A helical minibinder against acyl-coenzyme A thioesterase 13

A phenylalanine projects from a helix near the N-terminus of acyl-coenzyme A thioesterase 13 from Aphidomorpha, offering an aromatic ring among several basic side chains. This surface is the target of a 64-residue minibinder. The structures and binding effects described here, however plausible, are computed rather than measured.

Target sequence: MNNVKVLESLNKYISFSVKRNGFDRIFDKVNIISAGNGQCIAELIVDKQHTNGYGTLHGGFTASAIDLFSGLALLTHPSIVKDIDALNSGVSVNINVSYLAAAKIGDEVVINAETLKLGRTLAYLKVSLIKKENNVILAHGTHTKFIAH

Starting binder: QTLDELSKELARLIDDALENIEAIEEAGGDGMDDDEAREMQKAIHEMHVLFVKILRAAMEEEQQ

A model of the two together, with the target as the first chain:
Amino acid sequence: MNNVKVLESLNKYISFSVKRNGFDRIFDKVNIISAGNGQCIAELIVDKQHTNGYGTLHGGFTASAIDLFSGLALLTHPSIVKDIDALNSGVSVNINVSYLAAAKIGDEVVINAETLKLGRTLAYLKVSLIKKENNVILAHGTHTKFIAH
Amino acid sequence: QTLDELSKELARLIDDALENIEAIEEAGGDGMDDDEAREMQKAIHEMHVLFVKILRAAMEEEQQ
Repeated sequence: MNNVKVLESLNKYISFSVKRNGFDRIFDKVNIISAGNGQCIAELIVDKQHTNGYGTLHGGFTASAIDLFSGLALLTHPSIVKDIDALNSGVSVNINVSYLAAAKIGDEVVINAETLKLGRTLAYLKVSLIKKENNVILAHGTHTKFIAH
Repeated sequence: QTLDELSKELARLIDDALENIEAIEEAGGDGMDDDEAREMQKAIHEMHVLFVKILRAAMEEEQQ
């Protein structure tokens, strides 16, 4: 879903999160380009603040992006949209990350978050980080969350 | 409520929350007290509710 009002609302929420939580400042240059149906797609250009001391994308950034953007993807899932009471999602049970390739300063990275399955008590989420130029997968992760009642 | 109305309501809620954060910081405390944290959690929950309503309204517009 590429609705302008939806994308504006999500990007404004990211800006709020950046201001509210100093740790989330690492997302200040991330732009959400598509959201809906259990999916959230965002982009960034890798900058010095995202890198380790060697100029490649920091593994901590990648893990944090998997956490944040999978949560946003879940919010867009049709079952959540139909039943606001299911919105009270709880804490993370597990985050697993596989680091597959490096990204450098100047690289465009796509963050593609998806809801794999939404059960009664657990949500199963997936995120891939992809180098936009050549579609090389930089990392992928899974995230299991409790869904609050 | 229209998509435009919901989007403006969410924007106002976010702006109000940001003003509260600035006021807390200007008061010079060591972060939020329990009541302030509880009010922030309520605001964040309301933001998520509005966002779901925005998605619902946007889906309905696309089906027409």

The binder's first helix follows target K5, S9, K12, F16, K19 and R20. Its second helix also meets target F16, hydrogen-bonds to Y13, and covers a largely nonpolar patch including V6, L10, L75, T76, V81 and I84. Each variant is made from, and compared with, the best design so far, termed the parent.

The first variant combines S to D at position 7 with A to L at position 58. The serine lies against target K5, and the alanine against M1 and N3. The predicted effect is to reduce binding greatly, and no reliable pose emerges. The aspartate may be repelled by target E8, or the leucine may crowd the target's N-terminus, but the two effects cannot be separated.

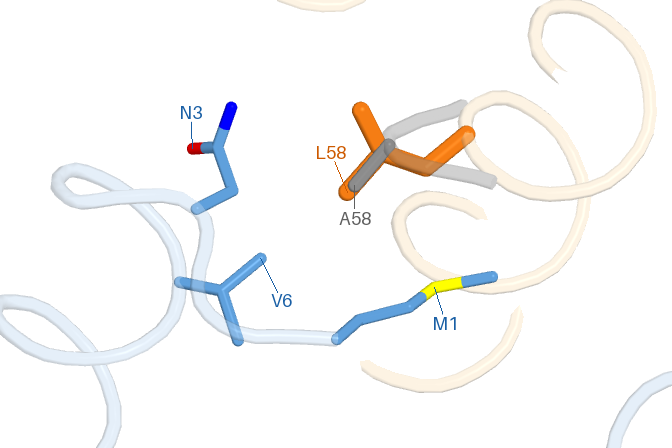
A to L at position 58, with the old side chain gray, the new one orange, and target M1, N3 and V6 blue. Dashes in these pictures mark polar contacts in a single prediction; the text counts only contacts that most of the models share.

Mutating S to Y at position 7 replaces the same serine, whose only partner is target K5. In short, better binding is predicted. The tyrosine spans target K5, E8 and S9, and this broader coverage probably outweighs contacts lost by binder M40 and I44. This variant becomes the parent.

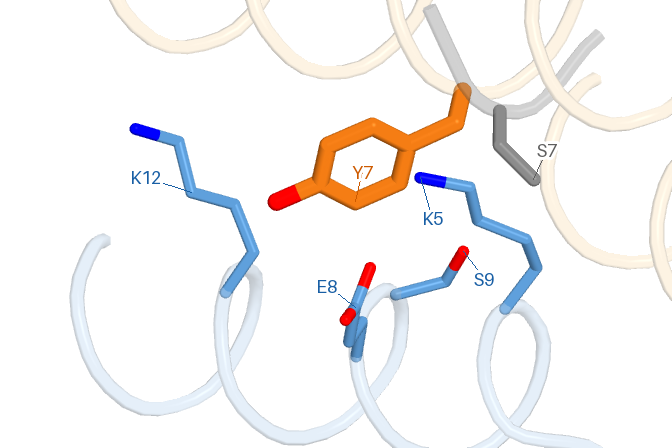
S to Y at position 7, with target K5, E8, S9 and K12.

L to D at position 18 alters a residue resting against target F16 and K19. Modelled engagement of the target wanes sharply. The aspartate forms a salt bridge with K19 but leaves F16, suggesting that an exposed ion pair is a poor exchange for nonpolar cover of the ring.

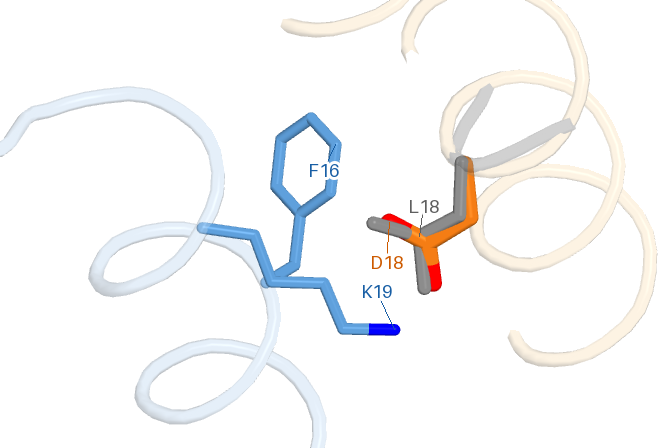
L to D at position 18 near target F16 and K19, with the old binder laid onto the new pose.

F to Y at position 51 adds a hydroxyl to a ring surrounded by target V6, S9, L10, L75 and T76. Predicted recognition is far poorer than in the parent, and the binder cannot be placed with confidence. This mostly nonpolar pocket probably offers the hydroxyl too little room or too little compensation for losing water.

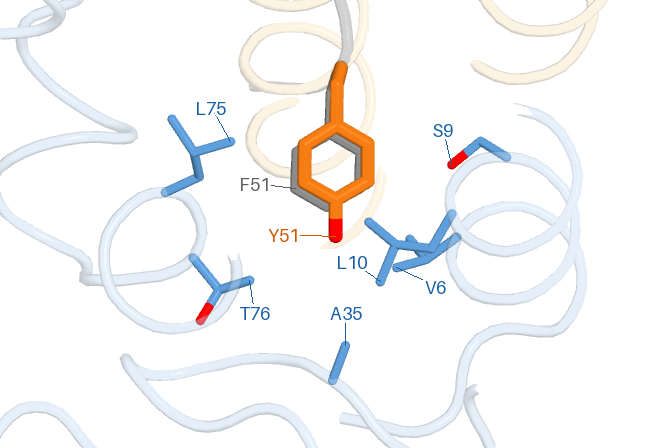
F to Y at position 51, with target V6, S9, L10, A35, L75 and T76.

I to W at position 44 enlarges a side chain touching target F16. The computed effect is a large reduction in binding. The pose is too uncertain to assign contacts, but the indole may be too bulky for the space beside F16.

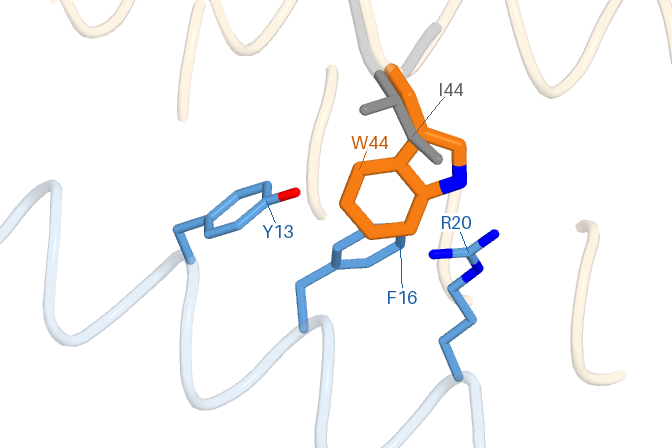
I to W at position 44 near target Y13, F16 and R20, with the variant laid onto the parent's pose.

R to T at position 56 replaces an arginine that lies along target V81 and hydrogen-bonds to its backbone. Put briefly, worse binding is expected. Threonine only grazes V81 and is presumably too short to make the hydrogen bond.

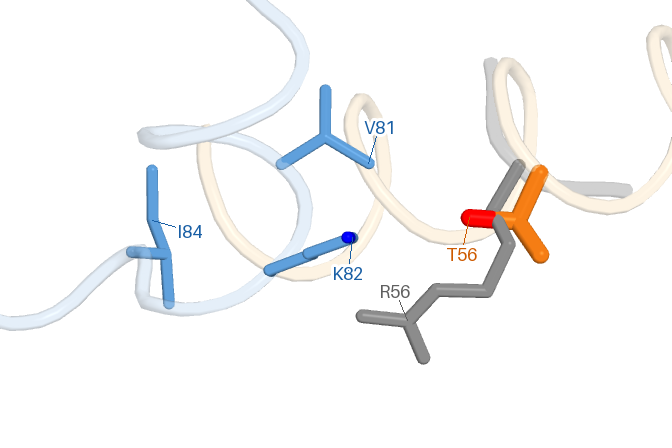
R to T at position 56, with target V81, K82 and I84.

The next variant pairs Y to N at position 7 with E to S at position 62. The tyrosine covers target K5, E8 and S9, whereas the glutamate just brushes M1 and N3. Predicted engagement falls steeply, leaving no dependable pose. Loss of the ring is the likelier cause, although this variant does not isolate it.

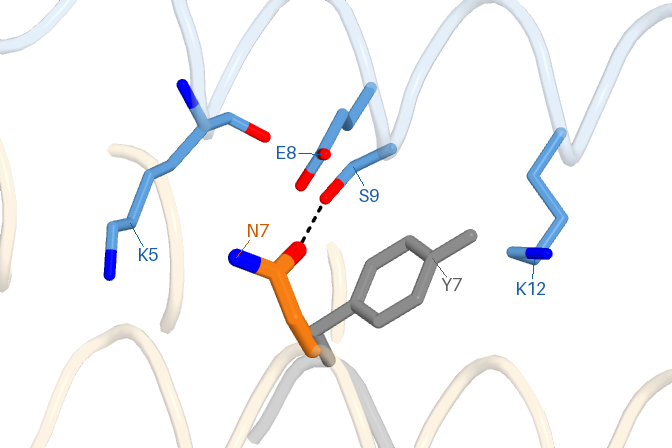
Y to N at position 7, with target K5, E8, S9 and K12.

F to L at position 51 and L to V at position 55 shrink two neighbouring side chains. The phenylalanine contacts target V6, S9, L10, L75 and T76, and the leucine contacts M1, V6, T76 and V81. Recognition is predicted to improve over the parent. Binder L51 now meets target S9, L10, Y13 and L75, while binder V55 retains T76 and V81. Binder Y7, V52 and I54 also gain contacts with target K12, L75 and S9, respectively. Together, the smaller residues may let the helices settle more closely, and both are carried forward in the new parent.

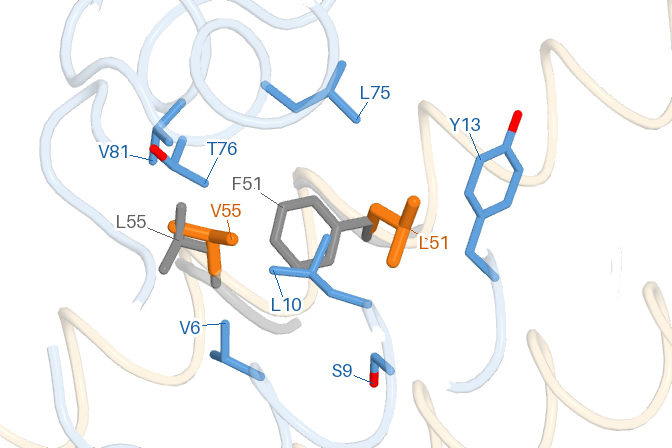
F to L at position 51 and L to V at position 55, with target V6, S9, L10, Y13, L75, T76 and V81.

E to A at position 62 removes a charge that scarcely reaches target M1. This does essentially nothing to predicted binding, and the parent is retained. The alanine has no persistent partner, consistent with a peripheral position, and the loss of contact between target K12 and binder Y7 and A11 has no evident cost.

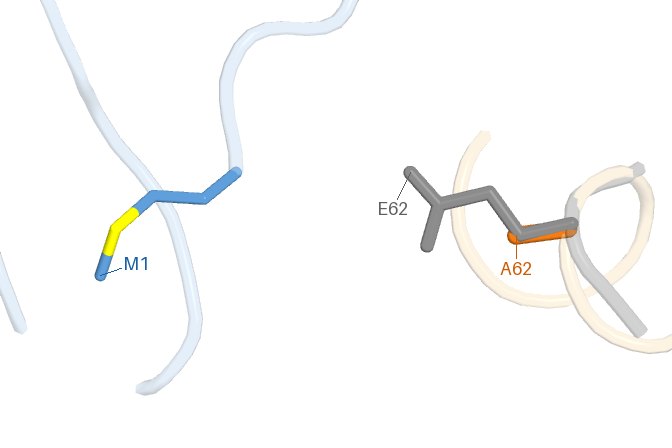
E to A at position 62, with target M1.

A to F at position 17 puts a ring where a methyl group meets target F16. The prediction, in short, is much worse binding. The new ring still touches F16, while binder I14 gains target Y13 and binder Y7 loses target K12. Crowding is possible, but the contacts do not explain so large a decline.

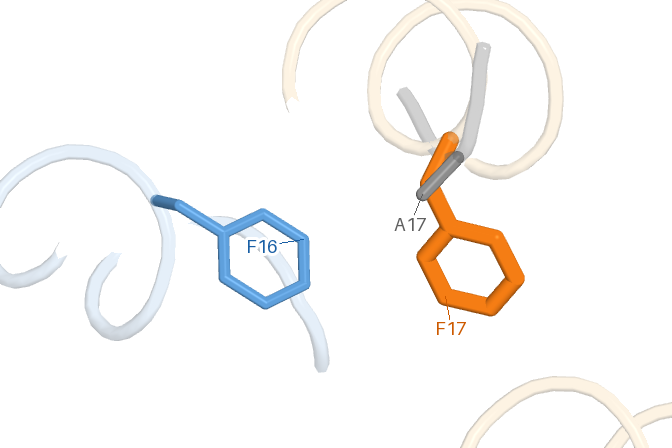
A to F at position 17, with target F16.

L to F at position 18 is combined with V to A at position 55. The leucine adjoins target F16 and K19, and the valine T76 and V81. Engagement weakens in the model. Binder F18 keeps both partners, but target V81 loses contact with binder A55, V52, R56 and M59. Uncovering V81 is a plausible cause, though the larger residue at position 18 may contribute.

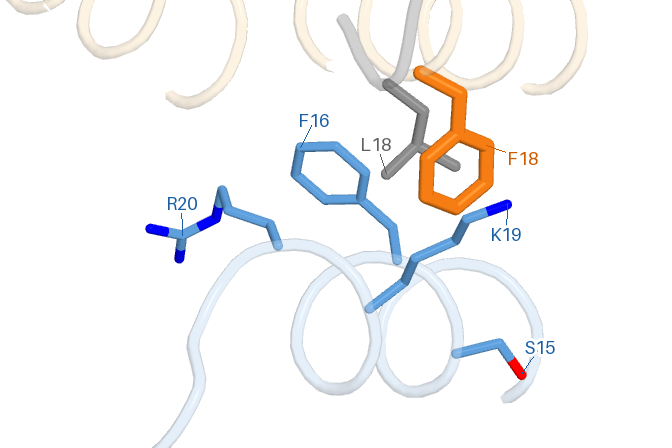
L to F at position 18, with target S15, F16, K19 and R20.

H to W at position 45 accompanies K to M at position 53. The histidine has no consistent partner, and the lysine leans on target I84. Predicted recognition is about equal to that of the parent, which is kept. The tryptophan reaches target L87, N88 and S89, while the methionine hardly meets I84 and binder V52 loses target V81. These changes may offset one another, or each may matter little.

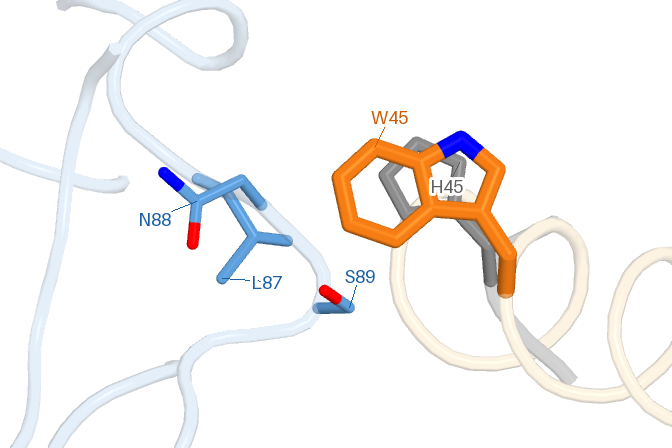
H to W at position 45, with target L87, N88 and S89.

L to K at position 10 is paired with I to V at position 44. The leucine sits against target S9, and the isoleucine against F16 and R20. Their joint effect is to reduce predicted binding severely, with no trustworthy pose. The lysine may bury a charge near target K12, or the valine may leave a gap beside F16; either could be responsible.

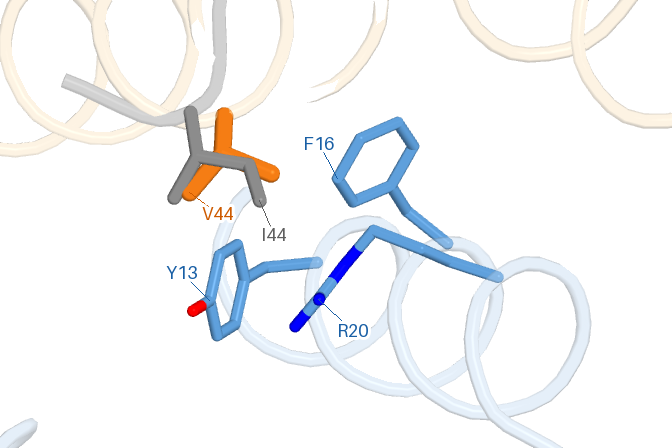
I to V at position 44, with target Y13, F16 and R20.

L to F at position 10 changes only the leucine facing target S9. In brief, no real change in binding is expected, and the parent stands. The ring contacts target S9, K12 and Y13, and binder V55 gains target V6. These gains may be balanced by losses, as binder D4 gives up its salt bridge to target K5 and binder Y7 leaves K12.

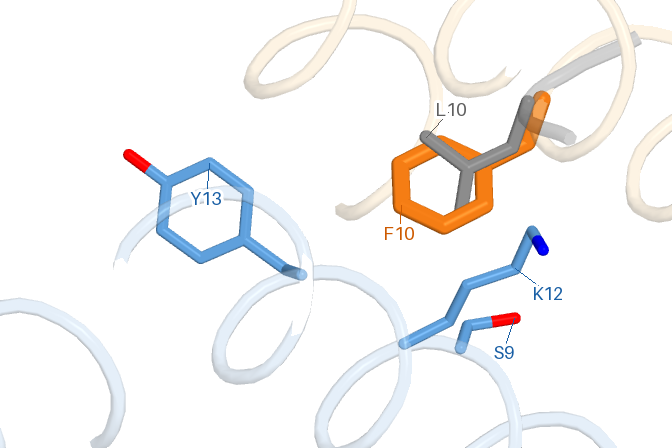
L to F at position 10, with target S9, K12 and Y13.

Another variant joins L to F at position 10 with A to S at position 11, whose original residues touch target S9 and K12, respectively. Computed engagement persists essentially unchanged, and neither mutation is adopted. The ring again reaches target S9, K12 and Y13, and the serine keeps K12, suggesting that a small polar residue is tolerated there.

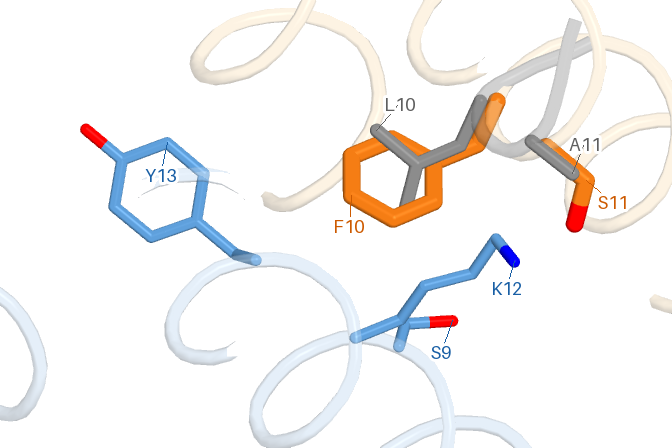
L to F at position 10 and A to S at position 11, with target S9, K12 and Y13.

L to F at position 10, opposite target S9, is also combined with E to K at position 25, which has no stable target contact. Modelled recognition is on a par with the parent, which again stands. The ring makes the same contacts as before, and the lysine only skims target K19, probably too lightly for the charge reversal to matter.

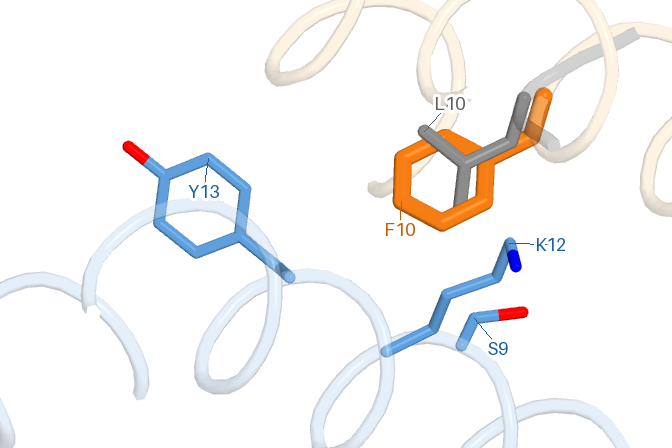
L to F at position 10 in the variant also carrying E to K at position 25, with target S9, K12 and Y13.

The best design overall carries S to Y at position 7, F to L at position 51 and L to V at position 55. It has a confidently modelled interface and is predicted to bind far better than the starting design.

Final binder: QTLDELYKELARLIDDALENIEAIEEAGGDGMDDDEAREMQKAIHEMHVLLVKIVRAAMEEEQQ

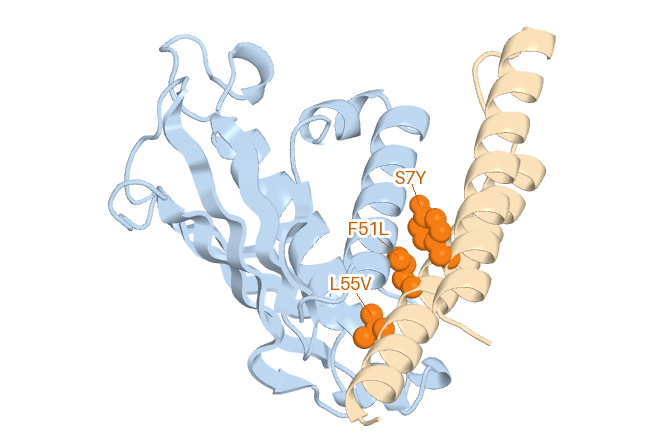
The final complex, with the target pale blue, the binder pale orange, and side chains that differ from the start as orange spheres.

The predictions favor a binder that surrounds target F16 with aliphatic side chains, supplied here by I14, A17, L18, I44 and M47. They favor tyrosine at binder position 7, lying along the target helix from K5 to K12, and leucine with valine at positions 51 and 55, covering the target patch from Y13 across L75 to V81. Binder R56 appears to need its length to reach the backbone of target V81. The hydrogen bond from binder H48 to target Y13 is retained but untested.

The changes to avoid are large rings at binder positions 17 and 44, an acid at 18, a hydroxyl-bearing ring at 51 and a short side chain at 56. Paired mutations also cast doubt on aspartate or asparagine at 7, lysine at 10 and alanine at 55. Added aromatic contacts at 10 and 45, and peripheral charge changes at 25 and 62, bring no predicted gain in the variants examined.